# Reshaping an antibody against MtmC2

The starting design is an antibody Fv that sits across several helices and neighbouring loops of monomethylamine corrinoid protein 2 (MtmC2) from Methanosarcina mazei. All structures and outcomes here are computed, not measured.

Target: MTNTEIFNKLTNAIVTQDIAGCAKLTQEALDAGISPLDIITKGLSPGMKIIGDKFEAAEIFLPQIMMSGKAMSSAMEILTPELEKTKVEGEEGTGLAITFVAEGDIHDIGHRLVTTMLGANGFDILDLGVDVLNETVIEEAAKRKGQKIILVGSALMTTSMLGQKDLMDRLREENLRDSVKCMFGGAPVSDKWIDEIGADATAENAAEAAKVALNVMK

Starting design: VH: QVQLVESGGGVVQPGRSLRLSCAASGFTFSRYAMHWVRQAPGKGLEWVAVISFHGDYKYSVDSVKGRFTISRDNSKNTLFLQMNSLRAEDTAVYYCARYTDYSGAFDVWGQGTTVTVSS VL: QSVLTQPPSVSAAPGQKVTISCSGSSSNIGKNYVYWYQQLPGTAPKLLIYDNNKRPSGIPDRFSGSKSGTSTTLGITGLQTGDEADYYCGAWDSSLSAWVFGGGTKLTVL

Co-folded model of the target and the binder:
Amino acid sequence: MTNTEIFNKLTNAIVTQDIAGCAKLTQEALDAGISPLDIITKGLSPGMKIIGDKFEAAEIFLPQIMMSGKAMSSAMEILTPELEKTKVEGEEGTGLAITFVAEGDIHDIGHRLVTTMLGANGFDILDLGVDVLNETVIEEAAKRKGQKIILVGSALMTTSMLGQKDLMDRLREENLRDSVKCMFGGAPVSDKWIDEIGADATAENAAEAAKVALNVMK
Amino acid sequence: QVQLVESGGGVVQPGRSLRLSCAASGFTFSRYAMHWVRQAPGKGLEWVAVISFHGDYKYSVDSVKGRFTISRDNSKNTLFLQMNSLRAEDTAVYYCARYTDYSGAFDVWGQGTTVTVSS
Amino acid sequence: QSVLTQPPSVSAAPGQKVTISCSGSSSNIGKNYVYWYQQLPGTAPKLLIYDNNKRPSGIPDRFSGSKSGTSTTLGITGLQTGDEADYYCGAWDSSLSAWVFGGGTKLTVL
């Protein structure tokens, strides 16, 4: 089975909520020598994008996206230990990534993927989870003033995106803006929005997010 | 310490309405998808409905679609099930249940509240 | 008829071993993870096994789960009188777009 055939099967397993099949294919891909990163970025993540698009289009509903999320989680249980084996030790310290989902429902699957990719690319991780108040993010940044920090926030909904502006305003009010880098992602987030709120970067997907974060922290 | 407590059950005639509540405590309610599951007398379990973290997305089983509405108030840590146009086959103990993506299962259940629909 | 099929009852003596079977299809057990729930008399269900064979914190290792093809089995060793309960298997069914359960198995400890 070619690598392309394996990636297509992984994508389909996510899209069809084939949880057992997704886990099995993930292990088979590892046994075939495919890197954990390629499995994620070329097989699994494209599936999650397809399922997100179908959800937005009302072609599928809450249970299906929840079960595609479980398929992804099952694959990540297999892949995370392998990513940790390939972790690159940071030269002079890559920095701390504080990852969180602003108020938002099912977005934690993308959040966990971004967090994993950041860790695999040498970041130390403080994972605040989902439904994180801006005050909590501010507190964690303030505790670590003087450290090399990037805030990595995700939003699925326009309401959650507007909270990113509030976070940037509060970082300025607390004299923390210059202490941190700020990267935001999610379906409603654009380059125009990033410029408007005065944040540092955005990325289109989790693999790009890790590369953008490395570049921003240089 | 994690606890779910249902209320609002009772005996009603067919065609009537009833509103169930589920009070949550001991965990951050807004971080969990919540479900209703029912159990008819002497029968097994039947999944009824799910609601997302903040209530933006909901889904219910076909047999209750259009009649039952799941909702939540995160400021009060409360889950609801509005049941309209009740039928005899809706007679059951109704449980609220917490769902986590990690376990993929209903890991916390309330003790249930009984709904009886009879003439 | 429940979507998943379980025997209606099983029995064994204290200290013995029992297994409870659960049969489904390719759209549920065959493709998805399986869960087991214990319902003691007069109480709510409690999660016993998740993801085919994993135990939540607080569940003793004398409870075990396994899955093969479209079937799953709950194993209970060292039976105690407190294990007398109804046991339900559960899974997501992709064809029905629903969480589905077995009809339940009543365990009697004699």

Numbering runs sequentially along each chain. Antibody residues are marked VH or VL; unmarked residues are the target's.

At the centre, VH V50, VH Y99, VL W92 and VL W99 cover a hydrophobic patch formed by L62, P63, M66 and M67. Around it, salt bridges join VH D101 to R112, VL D51 to K70, and VL K54 to E77.

## VH T100S and VH D101F

VH T100 has no stable target contact, while VH D101 pairs with R112 near the like-charged D108. Do these substitutions make a worse binder than the starting design?

Yes, predicted binding is worse. The phenylalanine lies against G69, K70, S73 and R112, which may not repay the lost salt bridge.

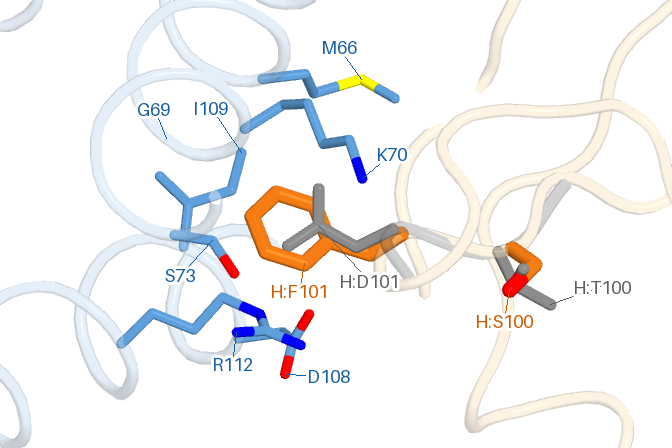
VH D101F and VH T100S near K70 and R112, with old side chains gray, new ones orange and target residues blue. The close-ups each come from a single predicted structure, whose polar contacts are dashed; only those that persist from model to model count as bonds in the text.

## VH G104A

VH G104 only grazes K70. What does adding a methyl group do?

Predicted binding suffers. The alanine rests on K70, but VH Y102 loses its backbone hydrogen bond to that lysine and VH V50 leaves M66. These losses may outweigh the contacts gained.

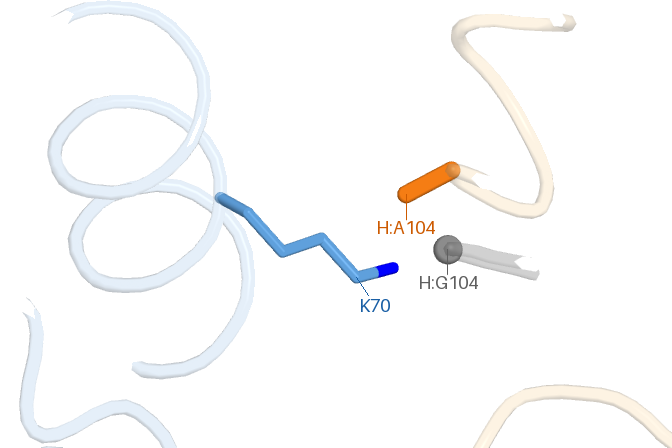
VH G104A beside K70.

## VH V50I and VH T100Y

VH V50 touches L62 and M66; VH T100 has no steady partner. Would this variant bind less well?

Yes, less well in the model. Isoleucine adds P63, the tyrosine finds no partner, and VL W99 loses M66. Extra bulk may disturb the central packing.

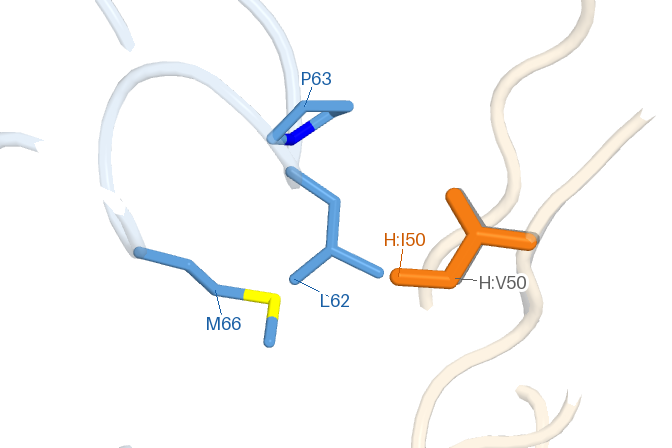
VH V50I near L62, P63 and M66, with the old binder overlaid on the new pose.

## VH A33V and VH G104A

VH A33 brushes M66, as VH G104 does K70. Is the binder worse with both enlarged?

No, it is predicted to bind slightly better, and becomes the best design so far. Valine settles against M66 and alanine against K70. Since VH G104A alone fares worse, the valine appears to make the difference, probably by covering the methionine more fully.

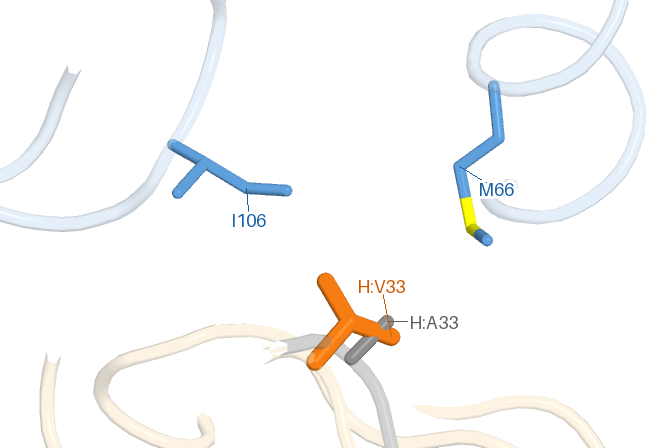
VH A33V near M66 and I106.

## VH V33A, VH T100Y and VH A104D

VH V33 now touches M66 and VH A104 touches K70, while VH T100 remains unengaged. Would this variant bind less well than the best design so far?

Yes, predicted binding weakens. The aspartate meets K70 without forming a salt bridge, VH D101 loses its bridge to R112, and both VH A33 and VL W99 have less hold on M66. Any of these could contribute.

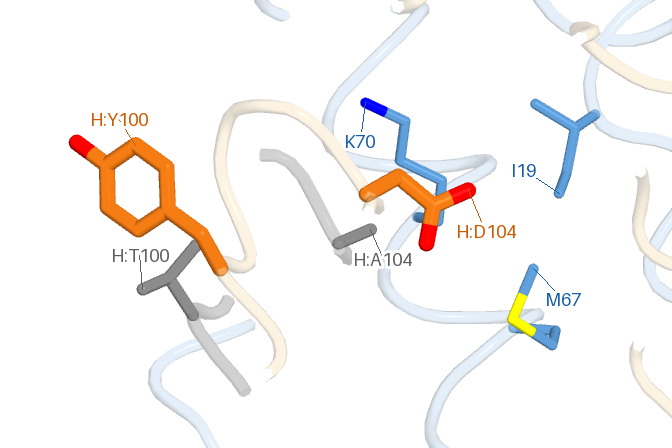
VH A104D and VH T100Y with I19, M67 and K70.

## VH Y99L and VL W92D

VH Y99 covers M66, and VL W92 covers P63 and M67. How does replacing both rings affect binding?

Predicted binding is far worse, and the antibody cannot be placed reliably. Removing aromatic surface while bringing a charge to a hydrophobic patch is a plausible cause, though the two substitutions cannot be separated.

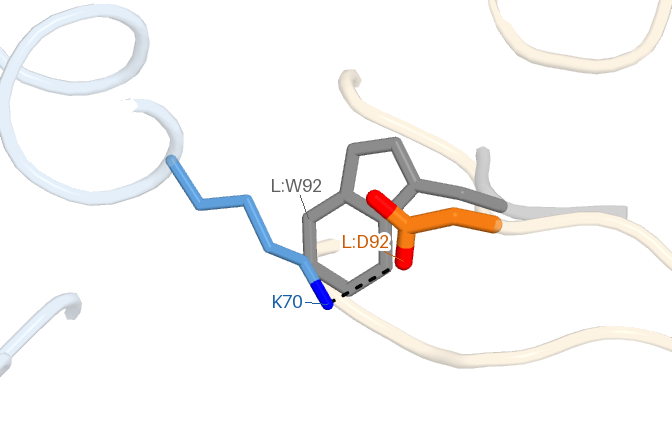
VL W92D with K70, the old binder overlaid on the new pose.

## VH S52L and VH D101Y

VH S52 touches L62 and hydrogen-bonds to D105; VH D101 pairs with R112. Is this variant a worse binder?

Yes, by prediction. Both new side chains reach M66 and I109, but the bond to D105 and the bridge to R112 disappear, and VH V33 loses M66. The added bulk seems a poor exchange for those interactions.

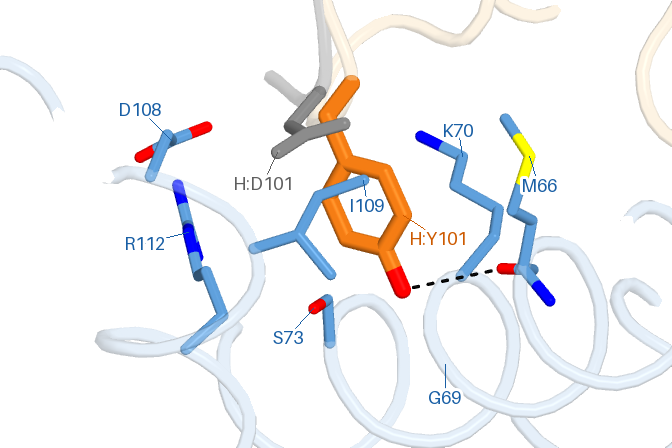
VH D101Y near M66, I109 and R112, with the old binder overlaid on the new pose.

## VH D56S, VH T100Y and VL G90Q

VH D56 makes a backbone hydrogen bond to D105, bringing two acids close. Neither VH T100 nor VL G90 steadily touches the target. What is the combined effect?

It is favourable: predicted binding improves, and all three substitutions are carried forward. None of the new residues holds a stable target contact, so contacts explain little. Relief of charge repulsion or an indirect change in loop shape is possible.

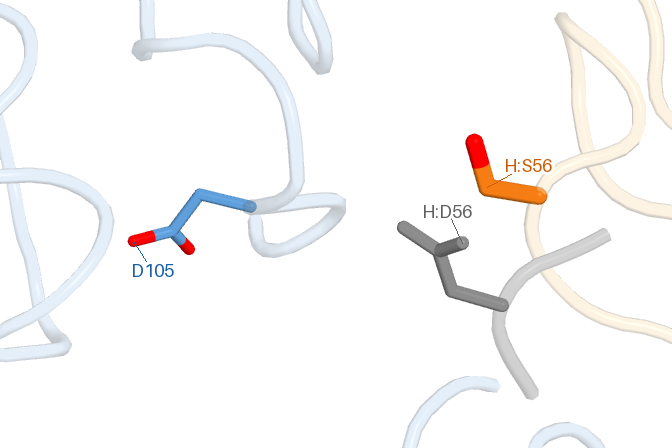
VH D56S near D105.

## VH R31S and VH S56D

Neither VH R31 nor VH S56 has a steady partner in the best design so far. Would this variant bind less well?

No, about as well in the model, and it is not kept. The serine grazes V130 and the aspartate G104. Restoring the acid at no evident cost weakens the repulsion explanation.

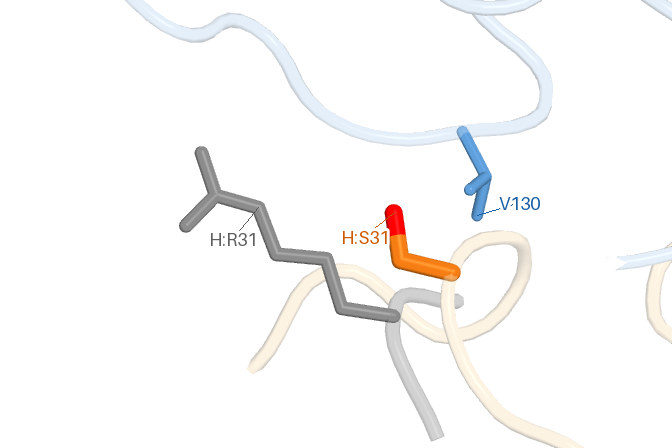
VH R31S near V130.

## VH R31S

VH R31 is still free of lasting target contacts. Is the binder worse when only this residue changes?

No, predicted binding is about the same, so the arginine stays. The serine skims V130 and D131, and VH S30 gains a hydrogen bond to D131. Comparison with the previous variant suggests that VH S56D matters little here.

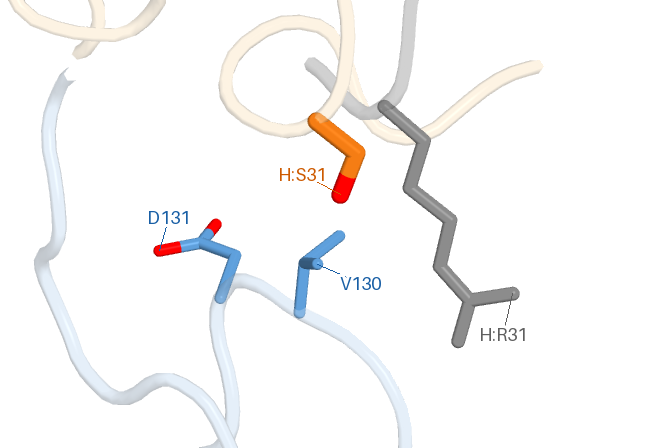
VH R31S near V130 and D131.

## VH S56D, VL A91S and VL W92Y

Of these three, only VL W92 steadily engages the target, at P63 and M67. How does binding respond?

It is essentially unaltered in the prediction, and nothing is adopted. Tyrosine keeps both contacts, suggesting that a smaller ring suffices. VH D56 meets D105 and M157, at the price of neighbouring like charges, while VL S91 finds no partner.

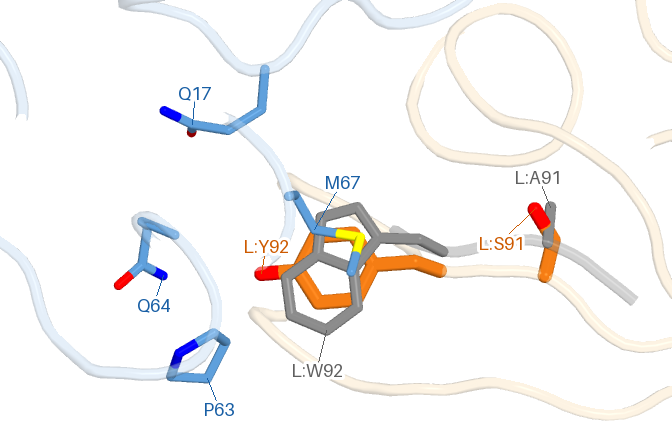
VL W92Y and VL A91S near P63, Q64 and M67.

## VH R31S, VH F53Y and VH S56D

VH F53 leans on I106; the other two lack stable contacts. Would this variant bind less well?

No, it is expected to bind about as well, and is set aside. The tyrosine spreads from I106 to I109 and hydrogen-bonds to H107, and VH S31 meets V130. However, VH V33 loses M66, so gains at the edge may be offset at the centre.

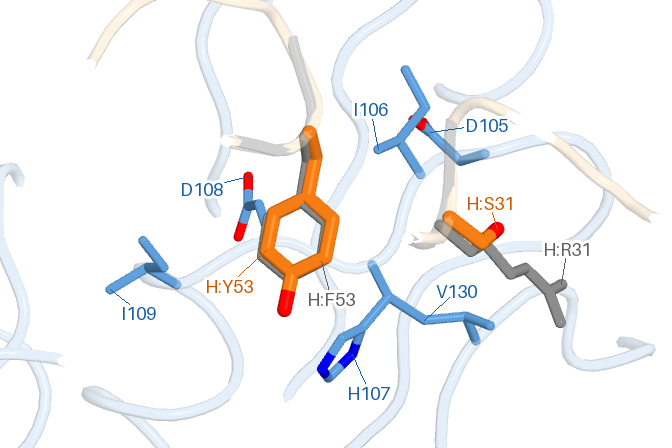
VH F53Y and VH R31S near I106, H107 and V130, with the old binder overlaid on the new pose.

## VH R31S and VL W92Y

VH R31 has no steady partner, and VL W92 lies over P63 and M67. Does this pairing make a worse binder?

No, predicted binding is slightly better, and both substitutions are kept. Tyrosine retains the ring's contacts and serine grazes V130, while hydrogen bonds form from VH S30 to D131 and from VL K31 to the backbone of T16. Each substitution has appeared in a neutral variant, so the small gain may depend on the combination.

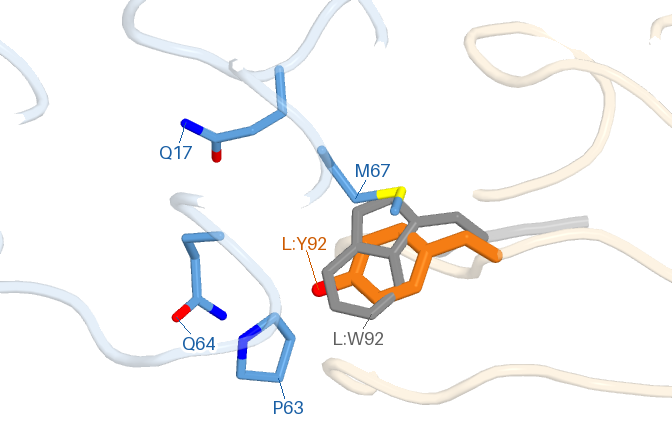
VL W92Y near Q17, P63 and M67.

## VH S56D, VH A104G and VL Y92W

VH S56 now hydrogen-bonds to D105, VH A104 touches K70, and VL Y92 covers P63 and M67. What is the effect of restoring the starting residues?

It is unfavourable: predicted binding suffers. Tryptophan keeps the same partners, but glycine lets go of K70, and aspartate retains only the backbone bond to the like-charged D105. The lost K70 contact may matter, though no single cause is isolated.

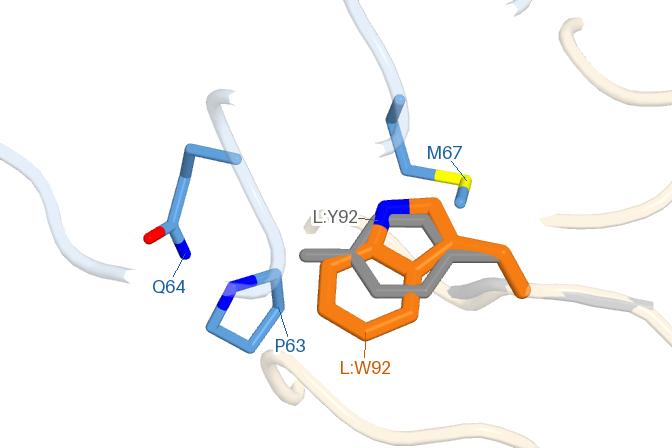
VL Y92W near P63, Q64 and M67.

## VH S56D and VL A91S

VH S56 bonds to D105, while VL A91 has no lasting target contact. Would this variant bind less well than the best design so far?

No, about as well by prediction, and it is not adopted. Neither new residue holds the target, and VH H54 gains a hydrogen bond to D131. The bonds from VH S56 appear dispensable.

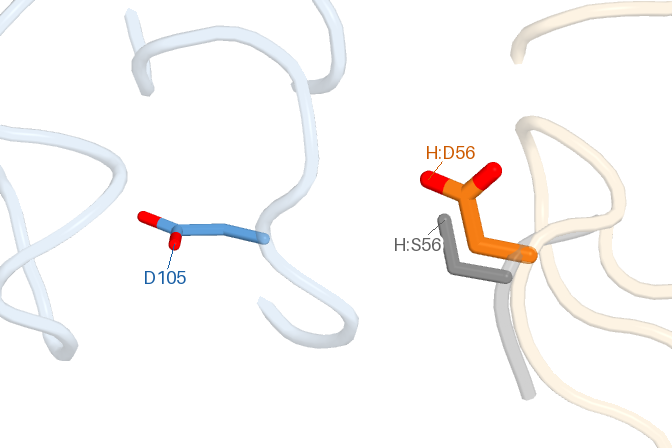
VH S56D near D105.

## What this target wants from a binder

The best design overall carries R31S, A33V, D56S, T100Y and G104A in VH, and G90Q and W92Y in VL. It is predicted to bind far better than the start, with moderate confidence in the modelled interface.

Final design: VH: QVQLVESGGGVVQPGRSLRLSCAASGFTFSSYVMHWVRQAPGKGLEWVAVISFHGSYKYSVDSVKGRFTISRDNSKNTLFLQMNSLRAEDTAVYYCARYYDYSAAFDVWGQGTTVTVSS VL: QSVLTQPPSVSAAPGQKVTISCSGSSSNIGKNYVYWYQQLPGTAPKLLIYDNNKRPSGIPDRFSGSKSGTSTTLGITGLQTGDEADYYCQAYDSSLSAWVFGGGTKLTVL

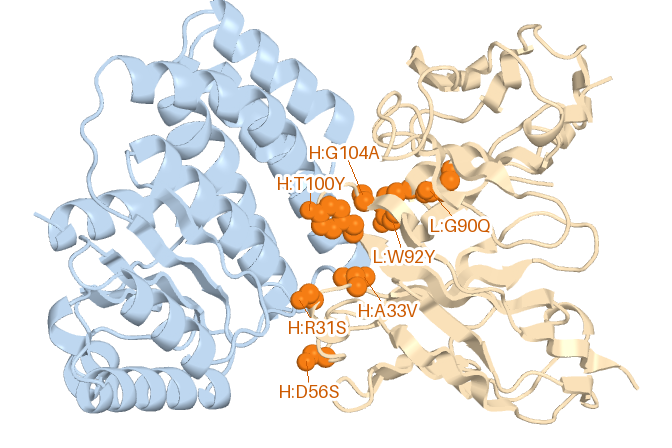
The final complex, with the target pale blue, the binder pale orange and side chains that differ from the start as orange spheres.

The predictions favour close hydrophobic cover of L62, P63, M66 and M67: valines at VH 33 and VH 50, and aromatic rings at VH 99, VL 92 and VL 99. Around that core, they favour keeping acids at VH 101 and VL 51, facing R112 and K70, and lysine at VL 54, facing E77. VH S52, VH F53, VH H54 and VH Y57 hold the loop around D105. Alanine at VH 104 suits K70 when VH V33 accompanies it, while VH 56 tolerates serine or aspartate.

The changes to avoid, all tested in combinations, are stripping the central rings, putting an acid at VL 92, enlarging VH 50 or VH 52, and trading the VH D101 salt bridge for an aromatic ring. Variants that loosen the hold on M66 bring no predicted gain, even when they add contacts elsewhere.